# An antibody Fv against a ThiamineS protein

The surface we are looking at belongs to a ThiamineS protein from Bacillota. A proline- and glycine-rich loop runs into a short, largely hydrophobic helix. Beside it lies a stretch bearing two phenylalanines, and charged residues line the rim.

Here is the target: MQKGAIVLDNGACVEVRAFSFIKEIFDRRGWPFPMEVPLEQECTAAELAEKLEIPPEKIEAVFVNGIIRKLNESVKPGDRVAFVPPGTPGPYRVILGIVGKKE

And here is our starting Fv: VH: EVQLVQSGAEVKKPGESLKISCKGSGYDLTEEFIGWVRQMPGKGLEWMGIILIVTSKSRYSPSFQGQVTISADKSISTAYLQWSSLKASDTAMYYCARNNVYDYNIDFWGQGTLVTVSS VL: DIQMTQSPSSLSASVGDRVTITCRASQSIGSYLNWYQQKPGKAPKLLIYAASKLQSGVPSRFSGSGSGTDFTLTISSLQPEDFATYYCQQGYSDPFTFGQGTKVEVK

Predicted starting complex, target first:
């Protein structure tokens, strides 16, 4: 019998991080890094940012479980999520696939 | 505390292949960026490239593109640096290091792997 | 590639001295500048990141300043354990690059 089904009922959360100056918001607000945020159902990354009162203009992309996502894509309980600001340094932009995007 | 453990020192002849490894000690590197840095005897630090373990996507410094292969095996949380044909000029200390993507620095370094290539 | 140039290449100093090392980038890197210390036979150790932020566990006698192209590492009162080689590194542009290093030697 799998214990995983029983554990799935425990306080569902996402683990939230942020790069660079978005991370500074965590510091100013006294938030832990990483931060556990309650989430019982999937939502968009934009909705998660809104819940956390992180200004959308500070976010270029979202790093979810090691993969870049857009703000209109889903995040779900159990995900590891990081908000990515504009101006991410070159090698990270290339590896994450942000290079070549024009604003 | 993050600890990176590299494979042991190597003594090789020109033309031989080599693959060296970098693994987290009790630390899962799957979603980490691992970089490689060369230090030739008595010389400074040279950035070789970087890999995101979970995707195996890598980026090389132009000076090292085509000279080495950076790879990963996410199932064992390990990064690799590999030569298909070693040269005497590859004699150096090689460090792996965690690139902290949240603060844009290189905050934890492995102990280094000394590679000696001589005929 | 962004070239990072350190000055001086080496210096001699005594315990208690104020030591200043400079690093110049060939083009603006904002504040994406890191400083590392390396002792013989050891891996480098991060001291300062984001030009001026002190890494955890690093003594407060170390400080960094600057932005754009000109950066400075200062050791306010040199200690015996501070004799080492210091490297700057830009984390702004692809590829990342290091300065050539500054060796701080006992006078």
């Amino acid at each position: 019998m799998q214990k995983g089904a029983i554990v799935l009922d425990n306080g569902a959360c996402v683990e939230v991080r942020a790069f660079s100056f978005i991370k500074e918001i965590f510091d100013r607000r006294g938030w832990p890094f990483p931060m556990e945020v309650p989430l019982e159902q999937e939502c968009t990354a934009a909705e998660l940012a809104e819940k956390l009162e992180i200004p959308p203009e500070k976010i270029e992309a979202v790093f979810v479980n090691g993969i870049i996502r857009k703000l209109n894509e889903s995040v779900k309980p159990g995900d590891r999520v990081a908000f990515v600001p504009p101006g991410t340094p070159g090698p990270y932009r290339v590896i994450l696939g942000i290079v070549g995007k024009k604003e | 505390e993050v600890q990176l453990v590299q494979s042991g020192a190597e003594v090789k002849k020109p033309g031989e292949s080599l693959k060296i490894s970098c693994k987290g000690s009790g630390y899962d590197l799957t979603e980490e960026f691992i970089g490689w840095v060369r230090q030739m005897p008595g010389k400074g630090l040279e950035w070789m490239g970087i890999i995101l373990i979970v995707t195996s996507k890598s980026r090389y410094s132009p000076s090292f593109q085509g000279q080495v292969t950076i790879s990963a095996d996410k199932s064992i949380s390990t990064a690799y640096l590999q030569w298909s044909s070693l040269k005497a000029s590859d004699t150096a200390m090689y460090y792996c290091a965690r690139n902290n993507v949240y603060d844009y620095n290189i905050d934890f370094w492995g102990q280094g792997t000394l590679v000696t290539v001589s005929s | 590639d962004i070239q990072m140039t350190q000055s001086p290449s080496s210096l001699s100093a005594s315990v208690g001295d104020r030591v200043t090392i400079t690093c110049r980038a060939s083009q603006s890197i904002g504040s994406y500048l890191n400083w590392y210390q390396q002792k013989p036979g050891k891996a480098p150790k991060l001291l300062i990141y984001a030009a001026s932020k002190l890494q955890s566990g690093v003594p407060s006698r170390f400080s960094g300043s600057g932005s754009g192209t000109d950066f400075t590492l200062t050791i306010s009162s040199l200690q015996p354990e501070d004799f080492a080689t210091y490297y700057c590194q830009q984390g702004y542009s692809d590829p990342f690059t290091f300065g050539q290093g500054t060796k701080v030697e006992v006078k």

Numbering is sequential along each chain. Nothing here comes from an experiment: structures and binding outcomes alike are computed predictions. Each design is compared with the best so far, which we call the parent.

## The heavy-chain CDR3 and its neighbours

Design 1 combines heavy-chain Asp103Glu with light-chain Ala51Gly and Ser93Gly. With these substitutions, the complex is predicted to hold about as before. The longer glutamate keeps the salt bridge to target Lys23 but approaches the like charge of target Asp27. Neither light-chain position has much contact before or after. We keep the starting parent.

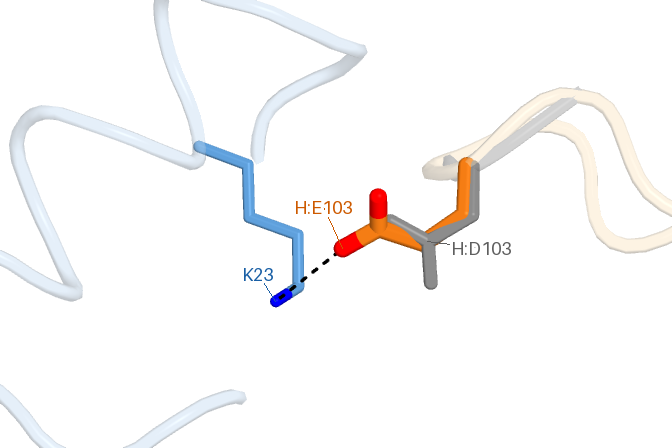
Heavy-chain Asp103Glu beside target Lys23, with the old side chain gray, the new one orange and the target blue. Throughout, dashed lines are the polar contacts of just the one model drawn; the text goes by what most predictions agree on, which may be fewer bonds.

Once heavy-chain Leu52Ser and Tyr102Glu are made, design 2 is expected to grip more loosely than the parent. Glutamate gains a salt bridge to target Arg17 and still meets target Phe19 and Phe33. The small, polar serine in CDR2, however, gives up leucine's contacts with target Phe63 and Ile95, and neighbouring contacts disappear too. The lost hydrophobic packing may outweigh the new charge pair.

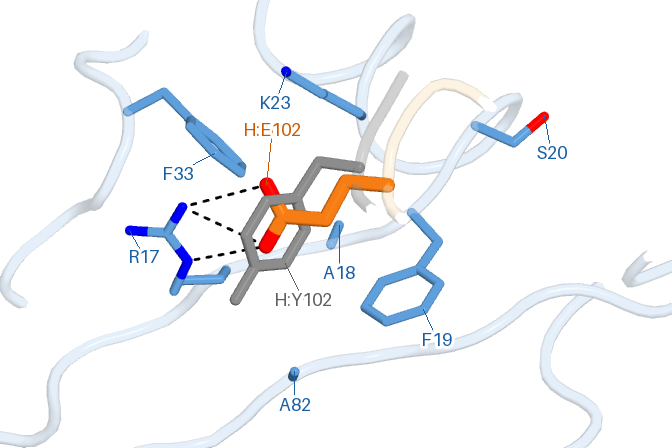
Heavy-chain Tyr102Glu with target Arg17, Phe19, Ser20 and Phe33.

Design 3, heavy-chain Asn99Ser and Tyr104Phe with light-chain Tyr32Leu, is a predicted gain for binding. Without its hydroxyl, the heavy-chain ring keeps target Ser20, Thr88, Pro89 and Tyr92 and adds Phe19 and Phe21. The light-chain leucine also reaches target Phe21, where tyrosine only grazed the nearby loop. Serine, like asparagine, rests against target Tyr92, and heavy-chain Val101 gains a backbone hydrogen bond to target Ser20. Nonpolar partners plausibly suit this aromatic patch, though we cannot credit any single substitution. All three go forward in the new parent.

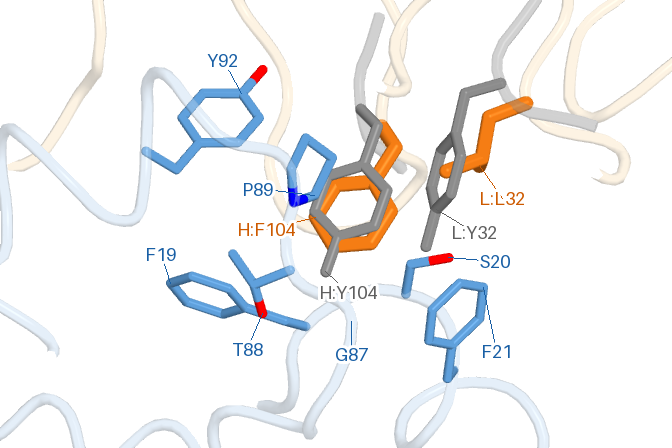
Heavy-chain Tyr104Phe and light-chain Tyr32Leu with target Phe19, Phe21, Pro89 and Tyr92.

## The target helix and the aromatic patch

In design 4, heavy-chain Phe33Tyr and Asp103Ser with light-chain Leu32Phe sharply reduce predicted affinity. In the parent, heavy-chain Phe33 lies against target Tyr92, Ile95 and Leu96, where a hydroxyl could be costly to bury. Serine also removes the charge that pairs with target Lys23, and phenylalanine adds bulk beside target Phe21. The variant cannot be placed reliably, so here and in similar cases we infer from the parent's contacts.

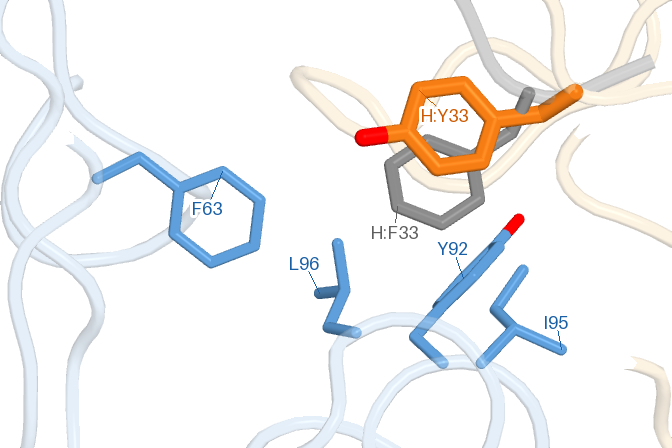
Heavy-chain Phe33Tyr with target Phe63, Tyr92, Ile95 and Leu96.

Owing to heavy-chain Arg59Lys and Tyr102Phe with light-chain Gly91His, the modelled complex of design 5 weakens greatly and has no dependable arrangement. The parent's arginine lies along target Val94 and Ile95, and its tyrosine spans target Arg17, Phe19 and Phe33. Both replacements are conservative, whereas histidine adds a whole ring where glycine skims target Pro89. Crowding is one possibility.

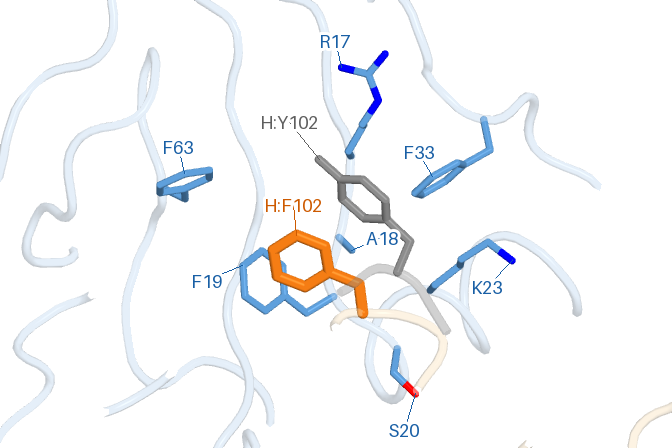
Heavy-chain Tyr102Phe, overlaid on the parent's pose, with target Arg17, Phe19 and Phe33.

Once heavy-chain Phe33Tyr and Ile50Val and light-chain Asp94Glu are made, design 6 is expected to grip far more loosely. Both heavy-chain positions normally cover target Tyr92 and Ile95, while the aspartate fits against target Gly90 and Pro91. No clear binding mode emerges, perhaps because the fit changes at several points along one helix.

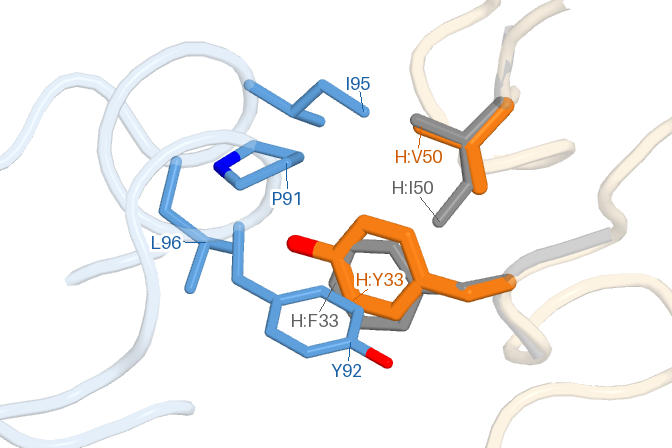
Heavy-chain Phe33Tyr and Ile50Val, overlaid on the parent's pose, with target Tyr92, Ile95 and Leu96.

Design 7, heavy-chain Phe33Met, Val101Trp and Phe104Asp, is a large predicted loss for binding. Two rings that meet target Tyr92 vanish, a bulky tryptophan replaces the valine beside target Phe19, and a charge arrives at the aromatic patch. Any of these could explain why the model finds no convincing placement.

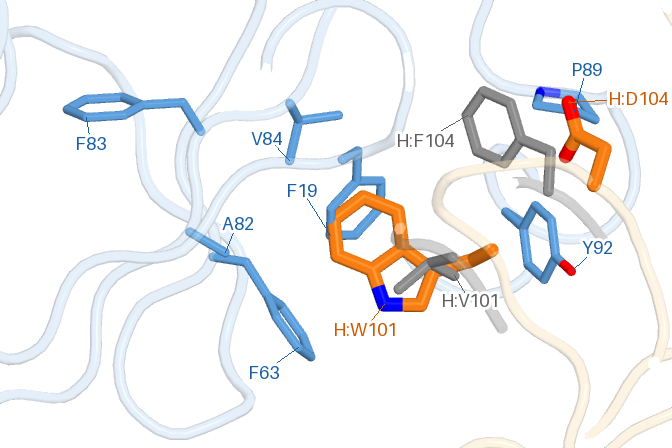
Heavy-chain Val101Trp and Phe104Asp, overlaid on the parent's pose, with target Phe19, Pro89 and Tyr92.

In design 8, the heavy-chain Phe33Tyr and light-chain Asp94His substitutions greatly reduce computed affinity, leaving the geometry uncertain. Again a hydroxyl is added where the parent meets the hydrophobic helix, now with a ring replacing the short acid by target Pro91. Suspicion falls on Phe33Tyr, but we have not seen it alone.

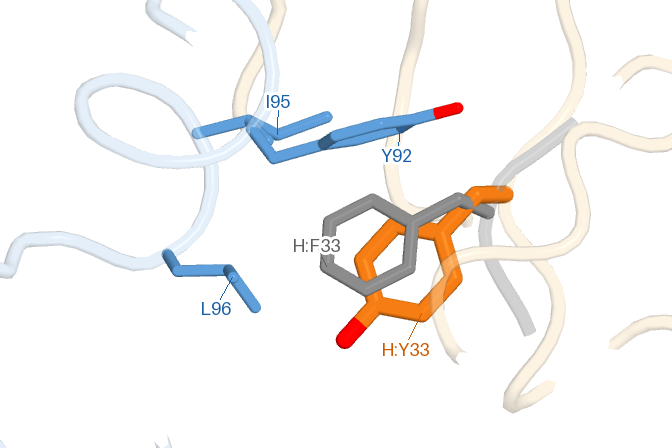
Heavy-chain Phe33Tyr with target Tyr92, Ile95 and Leu96.

Owing to heavy-chain Ser58Pro and Tyr102Arg with light-chain Asp94Tyr, the complex of design 9 is predicted to weaken severely. We have no trustworthy structure, but arginine would bring positive charge near target Arg17 and Lys23. Proline could distort CDR2 where serine only brushes target Ile95, and tyrosine could crowd target Gly90 and Pro91.

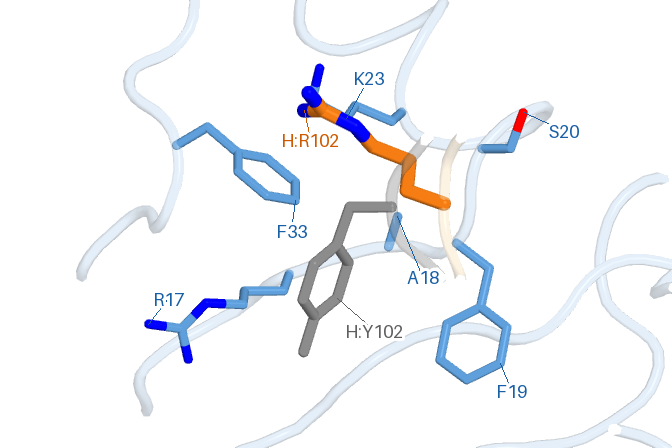
Heavy-chain Tyr102Arg, overlaid on the parent's pose, with target Arg17, Phe19 and Lys23.

Once heavy-chain Phe104Thr and light-chain Asp94Phe are made, design 10 is expected to hold the target far less tightly. Its placement is unresolved. Threonine is probably too small to span target Phe19, Phe21 and Pro89 as the ring does, and the light chain again puts bulk at the start of the helix.

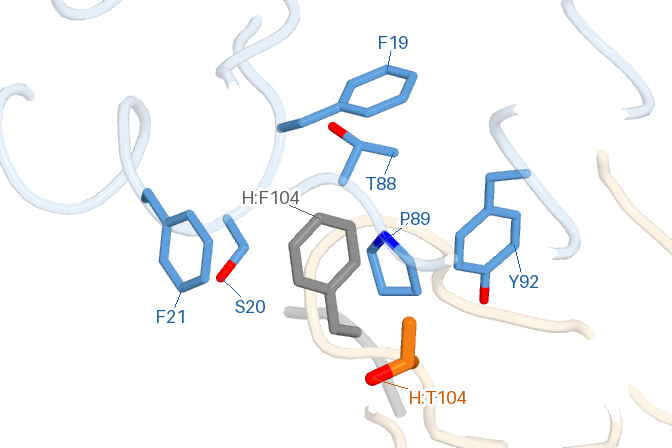
Heavy-chain Phe104Thr, overlaid on the parent's pose, with target Phe19, Phe21, Pro89 and Tyr92.

## The rim around target Arg80

Design 11, heavy-chain Glu31Pro with light-chain Asp94Glu, is a major loss for predicted binding, with no well-defined complex. Proline cannot keep glutamate's salt bridge to target Arg80 and may bend CDR1 away from target Asn65 and Gly66. The light-chain substitution preserves charge, so any harm there would probably come from length.

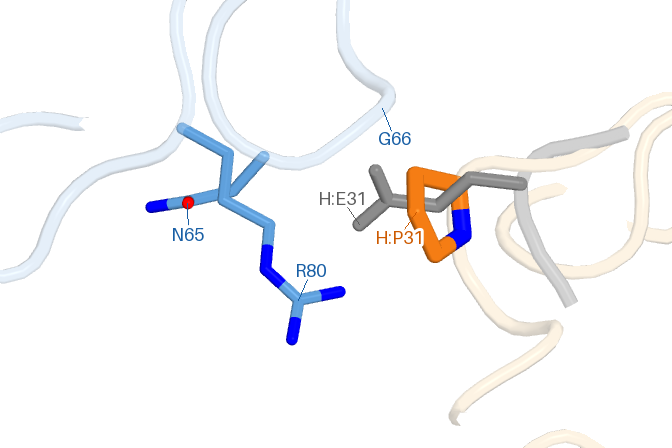
Heavy-chain Glu31Pro with target Asn65, Gly66 and Arg80.

In design 12, the heavy-chain Glu31Asp and Thr55Ser substitutions enhance predicted affinity. Aspartate keeps the bridge to target Arg80 while letting go of Asn65 and Gly66, and serine drops threonine's glancing contact with target Gly66 and Ile67. A backbone hydrogen bond appears between light-chain Tyr92 and target Gly90, while one between heavy-chain Tyr102 and target Ser20 disappears. Smaller side chains may let the Fv settle differently, but the contacts do not clearly explain the gain. This becomes the parent.

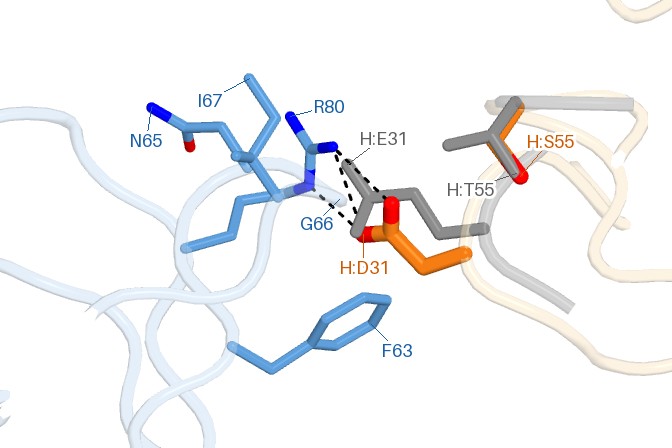
Heavy-chain Glu31Asp and Thr55Ser with target Asn65, Gly66, Ile67 and Arg80.

Owing to heavy-chain Thr30Ile and Val101Pro, the modelled complex of design 13 weakens. Isoleucine meets target Asn65 and Arg80, where threonine had little contact. Proline still touches target Phe19 and Tyr92, but it has no amide hydrogen, and valine's backbone bond to target Ser20 is lost. Heavy-chain Tyr102 regains its own bond to that serine, while the light-chain bond to target Gly90 goes. Extra rim packing apparently does not compensate.

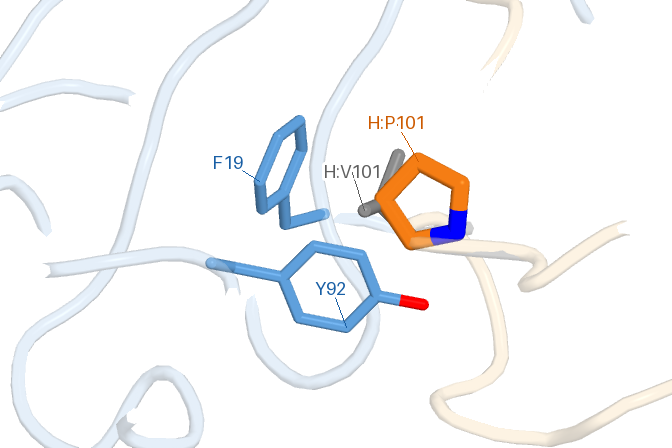
Heavy-chain Val101Pro with target Phe19 and Tyr92.

## Around target Tyr92

Once heavy-chain Val54Ile, Ser99Asn and Tyr102Pro are made, design 14 is expected to grip much more loosely, and it docks in no reliable way. The first two enlarge side chains against target Gly66 and Tyr92, respectively. Proline removes the ring covering target Arg17, Phe19, Lys23 and Phe33, and may also reshape CDR3.

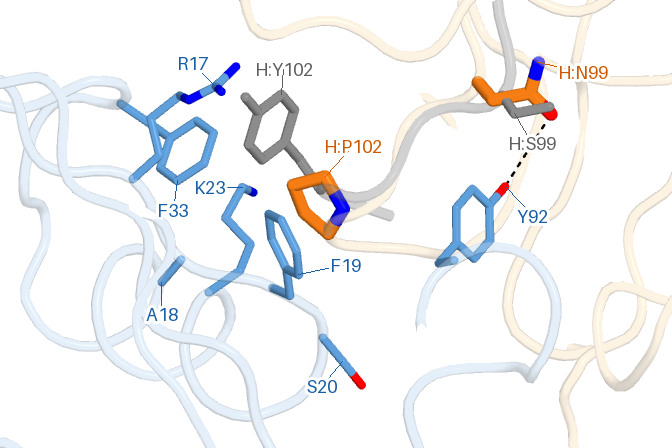
Heavy-chain Tyr102Pro and Ser99Asn, overlaid on the parent's pose, with target Arg17, Phe19, Phe33 and Tyr92.

Design 15, heavy-chain Ser99Asn and Phe104Tyr with light-chain Leu32Tyr, is a predicted loss for binding. It reverses design 3. Asparagine still meets target Tyr92, but the heavy-chain ring loses target Phe19, Phe21 and Thr88, and the light-chain residue shifts from target Phe21 to Pro89. The backbone bond to target Ser20 passes from heavy-chain Val101 to Tyr102. So the trio from design 3 is favored in both backgrounds.

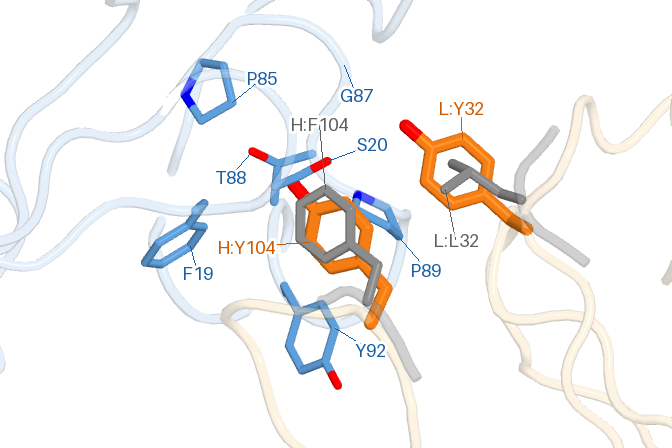
Heavy-chain Phe104Tyr and light-chain Leu32Tyr with target Phe19, Ser20, Pro89 and Tyr92.

In design 16, heavy-chain Phe33Leu and Leu52Phe with light-chain Asp94Ser strongly reduce computed affinity and yield no credible pose. The heavy-chain pair, both against target Ile95 in the parent, stays hydrophobic, so shape may matter as well. Serine also alters the residue facing target Gly90 and Pro91, and we cannot separate these effects.

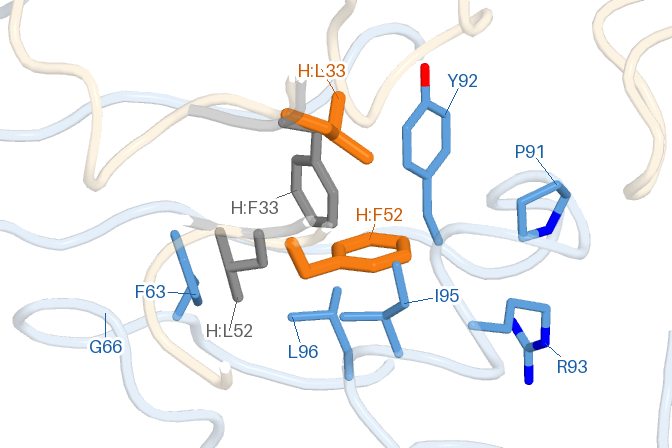
Heavy-chain Leu52Phe and Phe33Leu, overlaid on the parent's pose, with target Phe63, Tyr92 and Ile95.

## The whole interface

The best overall is design 12, predicted to bind far better than the start. It carries heavy-chain Glu31Asp, Thr55Ser, Asn99Ser and Tyr104Phe, plus light-chain Tyr32Leu.

Here is its sequence: VH: EVQLVQSGAEVKKPGESLKISCKGSGYDLTDEFIGWVRQMPGKGLEWMGIILIVSSKSRYSPSFQGQVTISADKSISTAYLQWSSLKASDTAMYYCARSNVYDFNIDFWGQGTLVTVSS VL: DIQMTQSPSSLSASVGDRVTITCRASQSIGSLLNWYQQKPGKAPKLLIYAASKLQSGVPSRFSGSGSGTDFTLTISSLQPEDFATYYCQQGYSDPFTFGQGTKVEVK

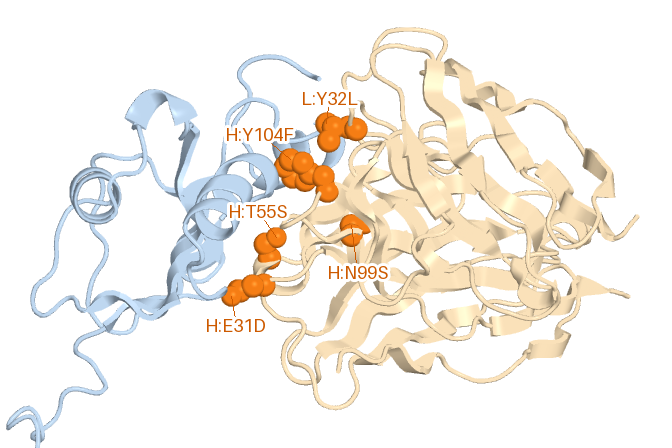
The final complex, with the target pale blue, the binder pale orange and side chains that differ from the start as orange spheres.

What does this target want? The predictions favor nonpolar cover for target Phe19 and Phe21, supplied by heavy-chain Phe104 and light-chain Leu32, alongside a small heavy-chain Ser99. They favor heavy-chain Val101, with its backbone bond to target Ser20, and a tyrosine next to it. Along the target helix, they favor retaining hydrophobic heavy-chain Phe33, Ile50 and Leu52, with the short light-chain Asp94 at its start. At the rim, acids at heavy-chain 31 and 103 pair with target Arg80 and Lys23.

The predictions disfavor small or charged replacements for heavy-chain Tyr102 and Phe104, and prolines at the loop positions tried. Every design that alters heavy-chain Phe33 or light-chain Asp94 also fares far worse in the models. Because substitutions always come in groups, these preferences remain inferences about individual positions.